A glutamate stands out from a helix of our target, a bacterial SAM-dependent methyltransferase, just one turn away from a flat patch of alanines. Charge and bare hydrocarbon sit side by side here, and we are going to compare variants of a nanobody that lies across both.

Here is the target: MKRPEFLVDFSEAVAATPREGLPDSPSFQRNHRPILDVLNPWLAGRAGDVVEIGSGTGQHLVAFAEALPGLTWWPSDPSAEHVAIIARRRSAGAPVNVMPPVLLDAAGDDWQFGTGGRPPAAGLAAMLCINVLHIAPWPVTGGLMRGASRHLAPDGCLFVYGPFKRDGVHTSPGNAAFDESLRARNPDWGVRDVAEVEAEANRAGLQLAETRSMPANNLTLVFQARA

And here is the starting nanobody: QVQLVESGGGLVQAGGSLRLSCAASGFTVSDFLMNWFRRAPGKEREFVAAIGPNSDRTFYTDSVQGRFTISRDHAKNTVSLQMNSLRPEDTAVYYCAALGFRGGFMYLYWGQGTRVTVSA

This is the structural model for those sequences.
Amino acid sequence: MKRPEFLVDFSEAVAATPREGLPDSPSFQRNHRPILDVLNPWLAGRAGDVVEIGSGTGQHLVAFAEALPGLTWWPSDPSAEHVAIIARRRSAGAPVNVMPPVLLDAAGDDWQFGTGGRPPAAGLAAMLCINVLHIAPWPVTGGLMRGASRHLAPDGCLFVYGPFKRDGVHTSPGNAAFDESLRARNPDWGVRDVAEVEAEANRAGLQLAETRSMPANNLTLVFQARA
Amino acid sequence: QVQLVESGGGLVQAGGSLRLSCAASGFTVSDFLMNWFRRAPGKEREFVAAIGPNSDRTFYTDSVQGRFTISRDHAKNTVSLQMNSLRPEDTAVYYCAALGFRGGFMYLYWGQGTRVTVSA
């Protein structure tokens, strides 16, 4: 299996050439606040651990850790190169509630949580997956849902953010163009359909509790354990 | 170093035509999703058109379908937007944008923009 590559959000920020050193995503500046607004009703005032699947640059996780200091935040990524970038960002002044990044391929069935240096095996307050499912092979979706089912607290939530199709239809021509570019890069990539993602969640014992419209024709899907 | 330079903007009467050009350096336009976006006064930037990597599939927002044509010239490493039957509503700054992958991340590179004004 080819190493997954993660999308920096394709939102419509005006951006110059990326700065040297650490990767910089101008779209992070535009989407982290809307995502945080979705998280707040579920997580504000809560203690516990949060794992981000596919943290990429680490920018989202650091911002969320600052905004929600009562939680412990675990970055993760399947790419060793991304883990190294996240580790450097952490060292450069991240809040103390940001843990060292974890090398993690969500498609696998053993995430080795509960071992030293990794998140707790159970009782996670939340999991986040931002701009991952469309730039990863389909098995990552199923693996994510099974992992969430294994590791979330009974009242914990999985948040999945990105572009999606609804009932087989793209929500904009820009998303259709983006889907074309993803498939050209890797035929196993592509914009996923909400119903198909929901079916994987249901199969793993989760249910879709909320769908939130986001800027730039994106969605945040909120999953919880089925009652 | 990636650079995108737009040209061809100007003042035109309604019903007229303009051809915008985007010269790319630092990458091959055929390998990237090449886009045009526009920002009208007081509005947010919106998608106009795209041409896919390694294919000639094109995508357009509804309001320009049938009037605008995106194309690419591999030999010149440029992307063009032929804009016909222009309307005052097409008045905007038009931006070329390229979606690419570098260092395991996806980036959207932007040009500086070229102004198009369509008078009644």

Every structure and binding effect you will meet is computed, and nothing has been measured. Numbering runs sequentially along each chain rather than by an antibody scheme, and our glutamate is E180. Each candidate is built on, and compared with, the best design so far, which we call the incumbent.

## Candidate 1: F59K

We begin in the binder's CDR2, where F59 rests against target A176, A177 and E180. Put a lysine there, and the nanobody is predicted to bind far worse. No reliable pose emerges, so we have no new contacts to inspect. Lysine might seem a natural partner for E180, but it is probably a poor substitute for a ring covering the alanines.

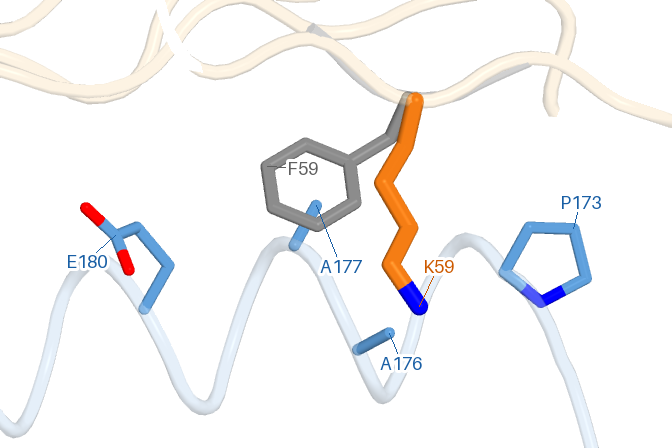
F59K is laid onto the incumbent's pose, with the old side chain gray, the new one orange, and target P173, A176, A177 and E180 blue. Dashes in these pictures mark polar contacts in a single prediction; some don't hold up in repeat predictions, and the text doesn't count them.

## Candidate 2: F59E

Now give the opposite charge to that same position over the alanines and E180. This replacement is predicted to weaken binding greatly, and again the binder has no dependable placement. With both charges faring badly, the lost ring is the likely common cause.

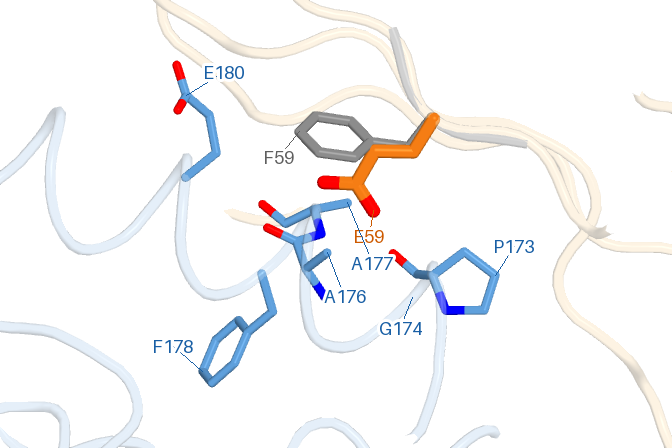
F59E is overlaid on the incumbent's pose beside target A176, A177 and E180.

## Candidate 3: G104I

Over in CDR3, binder G104 hydrogen-bonds through its backbone to target H82. With isoleucine here, the candidate is predicted to bind better, and it becomes the incumbent. The new side chain lies against target E81 and H82, plausibly covering surface that glycine leaves bare. The pose also shifts, giving binder G103 a backbone hydrogen bond to target R185 and bringing binder L108 against target L7.

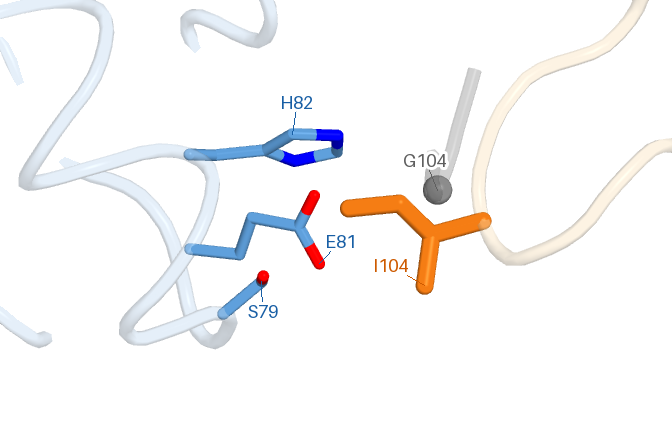
G104I is shown with target S79, E81 and H82.

## Candidate 4: F59Y

Carrying I104 forward, we add a hydroxyl to the binder ring that covers target A176, A177 and E180. The replacement is predicted to be harmless but no real gain, so the incumbent stays. In a shifted pose, tyrosine keeps those contacts and hydrogen-bonds to E180. The ring seems to be what counts, while the new bond may only repay the cost of displacing water.

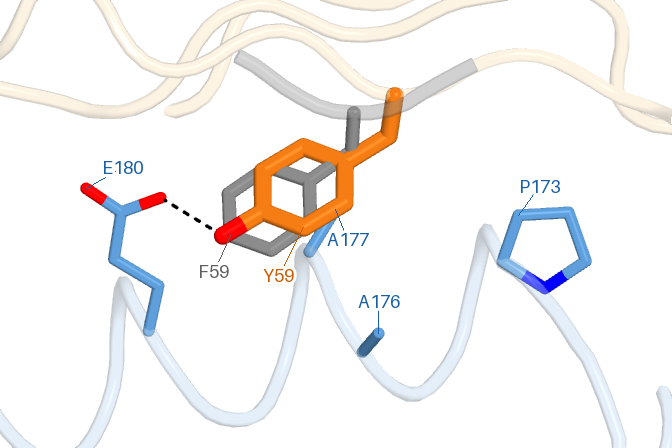
F59Y appears beside target A176, A177 and E180.

## Candidate 5: P53H and G103L

Binder P53, in CDR2, leans on target S181, while G103, in CDR3, makes that backbone bond to target R185. Replacing both is predicted to weaken binding. As the pose shifts, H53 meets target A184 and L103 finds no lasting partner. Binder I104 also loses target E81, and binder L108 loses target L7. Proline and glycine both shape loops, so either replacement could be responsible.

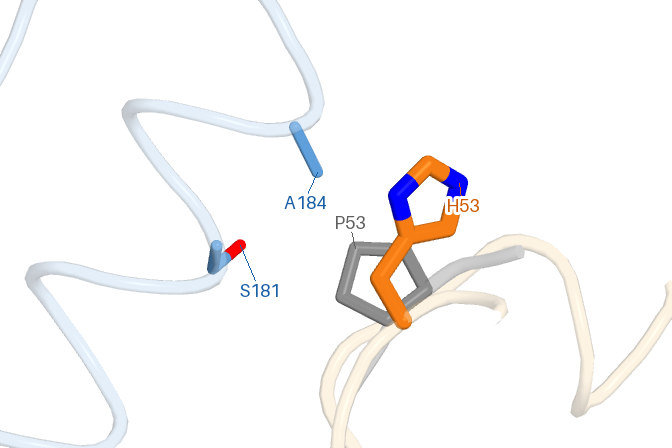
P53H is shown with target S181 and A184.

## Candidate 6: F59Q and M106K

Here glutamine replaces the ring over the alanine patch, and lysine replaces CDR3's M106, which touches target F6 and F178. The candidate is predicted to bind far worse, with no trustworthy pose. Both replacements put polar groups against nonpolar surface, a plausible cost that we cannot divide between them.

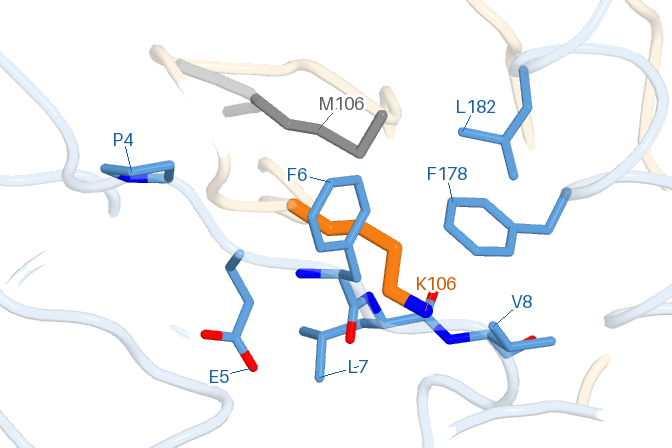
M106K is laid onto the incumbent's pose near target F6, F178 and L182.

## Candidate 7: S55I and F59N

In CDR2, binder S55 only grazes target E180, while F59 covers that residue and the alanines. Together, these replacements are predicted to be very harmful. No convincing pose results. Losing the ring could be explanation enough, so we learn little about S55I itself.

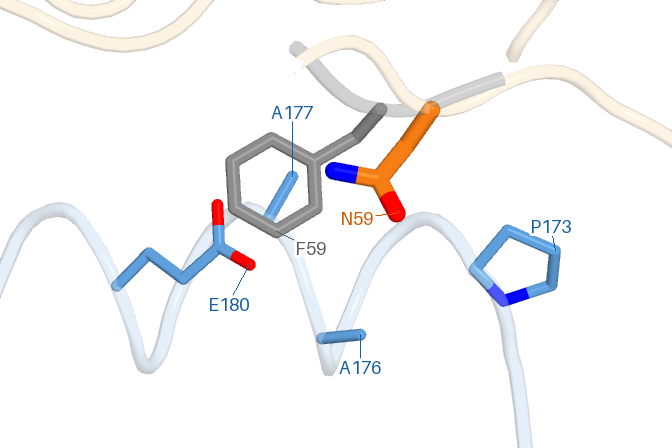
F59N is shown with target P173, A176, A177 and E180.

## Candidate 8: G52K

Binder G52, also in CDR2, just brushes target E180. What about a lysine so near that acid? It is predicted to weaken binding severely, leaving the nanobody without a settled pose. Perhaps a long, charged side chain cannot be accommodated so close to the helix.

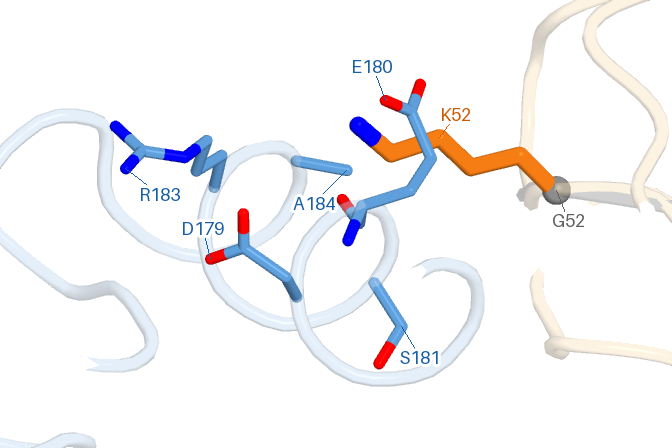
G52K is overlaid on the incumbent's pose near target E180, S181 and A184.

## Candidate 9: L33N and Y107N

Asparagine now replaces both CDR1's L33, which sits against target A177 and S181, and CDR3's Y107, which has no regular target contact. This nanobody is predicted to bind far worse, and its placement is uncertain. L33N may remove useful nonpolar contact, though Y107N could also disturb the loop's own structure.

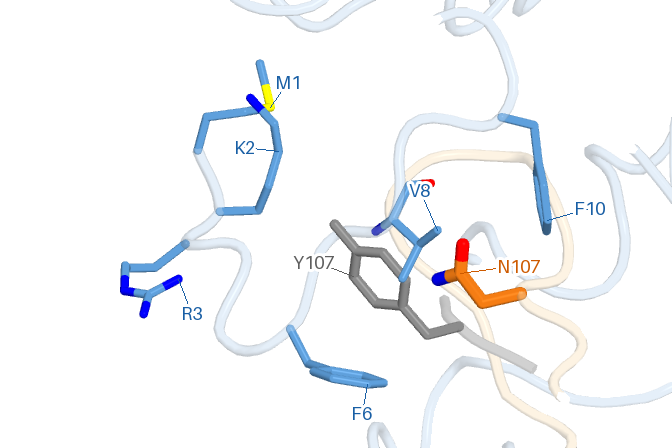
Y107N appears with target K2, F6, V8 and F10.

## Candidate 10: G52E and I104H

We return to binder G52, at the edge of target E180, and also change I104, which lies on target E81 and H82. The pair is predicted to be very harmful, and no reliable pose is found. A glutamate may repel E180, and histidine may forfeit isoleucine's fit, but these effects are not separated.

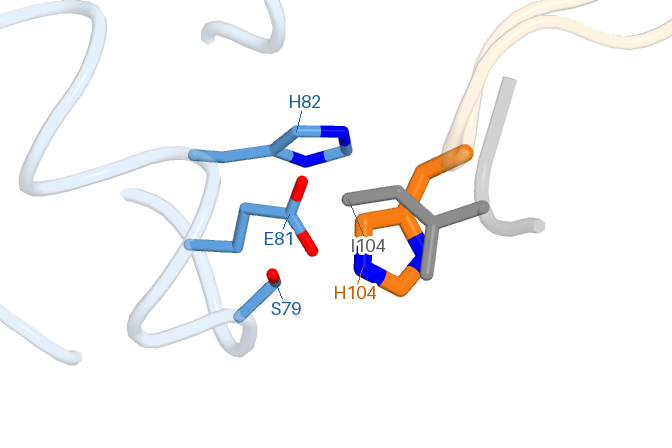
I104H is laid onto the incumbent's pose beside target S79, E81 and H82.

## Candidate 11: L99R

Binder L99, in CDR3, touches the ring of target F178. With arginine instead, the candidate is predicted to bind worse. R99 still reaches F178, but the pose shifts, breaking the bond from binder G103 to target R185 and parting binder L108 from target L7. A charge probably suits this aromatic neighbour less well than leucine does.

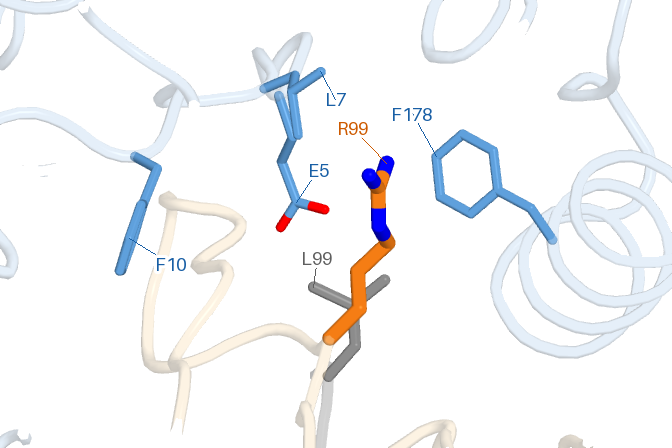
L99R is shown with target L7, F10 and F178.

## Candidate 12: G52V and N54K

This time valine replaces the glycine that skims target E180, and lysine replaces CDR2's N54, which has no consistent partner. The combination is predicted to strengthen binding, and we have a new incumbent.

V52 rests against E180, while K54 only grazes target A184. The shifted pose brings binder F105 onto target P23, though binder G103 and L108 let go of target R185 and L7. A compact, uncharged side chain may fit position 52 where lysine and glutamate do not, but valine is never tested alone, so the credit stays with the pair.

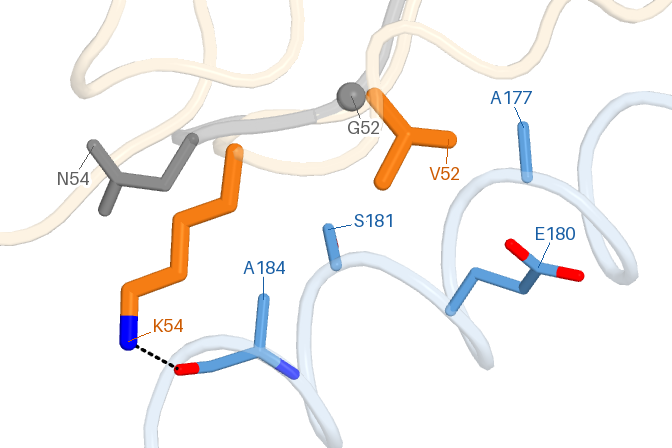
G52V and N54K appear with target A177, E180, S181 and A184.

## Candidate 13: F59R and F101E

Our incumbent now carries V52, K54 and I104. Its F59 lies over the alanines and E180, and its F101, in CDR3, lies against target R185 and W189. Trading both rings for charges is predicted to weaken binding greatly.

Yet salt bridges do form, from R59 to E180 and from E101 to R185. In the shifted pose, position 101 leaves W189 and touches target P4, while binder M106 leaves target F178 for F6 and L7. The charge pairs apparently cannot make up for the lost aromatic contacts.

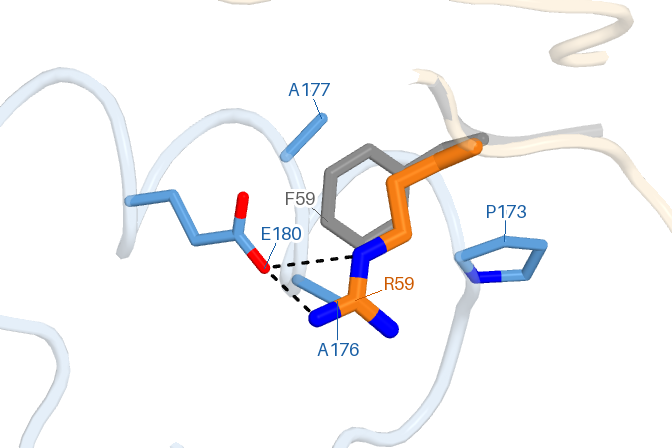
F59R is shown beside target A176, A177 and E180.

## Candidate 14: F59Q and L99W

Next, glutamine replaces the ring on the alanine patch, and tryptophan replaces the leucine on target F178. The result is predicted to bind far worse. The pose shifts, with W99 still on F178. Q59 touches target P173 and A177 and hydrogen-bonds to E180, but loses A176. This fits a need for a ring at position 59, although tryptophan's bulk may contribute.

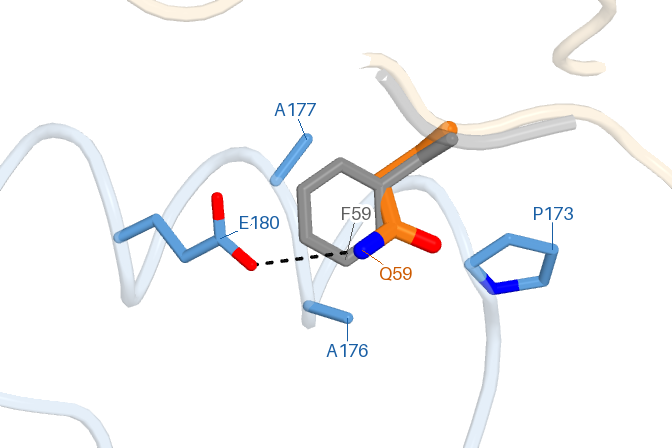
F59Q appears with target P173, A176, A177 and E180.

## Candidate 15: F101Y and L108E

Both replacements are in CDR3, where F101 contacts target R185 and W189, and L108 now lightly brushes target S11, E12 and A13. Together they are predicted to be helpful, and this candidate takes over as incumbent.

Y101 keeps the old ring's partners. E108 forms a salt bridge with target R30, touches P26, and hydrogen-bonds backbone to backbone with V14. As the pose shifts, binder V52 gains target A177, and binder Y107 gains target V14. The contacts suggest that E108 anchors a loosely held stretch, but neither replacement is tested alone.

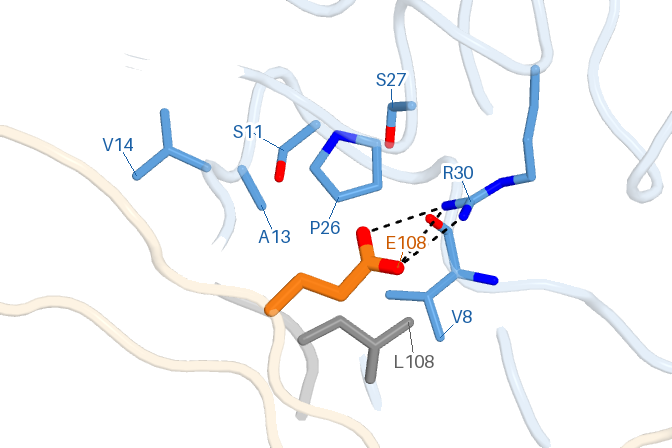
L108E is shown with target V14, P26 and R30.

## Candidate 16: F59Y and M106D

With Y101 and E108 retained, tyrosine replaces F59 on the alanine patch. Aspartate replaces binder M106, which touches target A13 and F178 and shares a backbone hydrogen bond with V14. This candidate is predicted to bind far worse.

The pose is different. Y59 still covers the alanines and hydrogen-bonds to E180, but D106 abandons methionine's partners for hydrogen bonds to target S25 and S27. Since F59Y is predicted to be harmless in an earlier incumbent, suspicion falls on the short, charged aspartate.

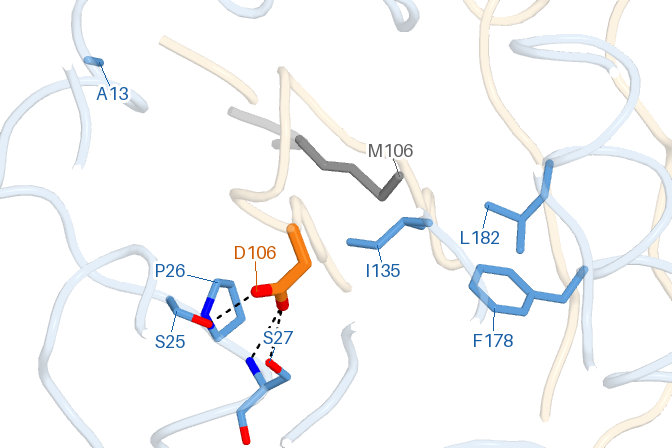
M106D appears with target A13, S25, S27 and F178.

## What this target wants

The best design overall is candidate 15, which carries G52V, N54K, F101Y, G104I and L108E and is predicted to bind far better than the start.

Here is its sequence: QVQLVESGGGLVQAGGSLRLSCAASGFTVSDFLMNWFRRAPGKEREFVAAIVPKSDRTFYTDSVQGRFTISRDHAKNTVSLQMNSLRPEDTAVYYCAALGYRGIFMYEYWGQGTRVTVSA

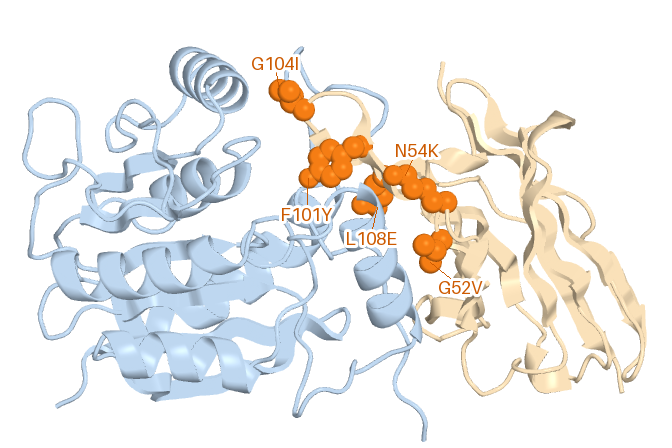
The whole final complex shows the target in pale blue and the binder in pale orange, with side chains that differ from the start as orange spheres.

So what should you take away? Along the target's E180 helix, the predictions favor close nonpolar cover: phenylalanine or tyrosine at binder position 59, with L33 and a compact V52 nearby, the latter supported only together with K54. Binder R57 already supplies a salt bridge to E180.

In the binder's CDR3, they favor nonpolar L99 and M106 against target F178, a ring at position 101 against target R185 and W189, and isoleucine at 104, which joins F105 against target H82. A glutamate at binder position 108, facing target R30, is favored in company with Y101.

They argue against charge at binder positions 52, 59 and 99, and probably at 101 and 106, where the evidence comes only from paired replacements. Above all, the predictions favor keeping the nonpolar contacts intact and adding charge at their edge, where a partner is within reach.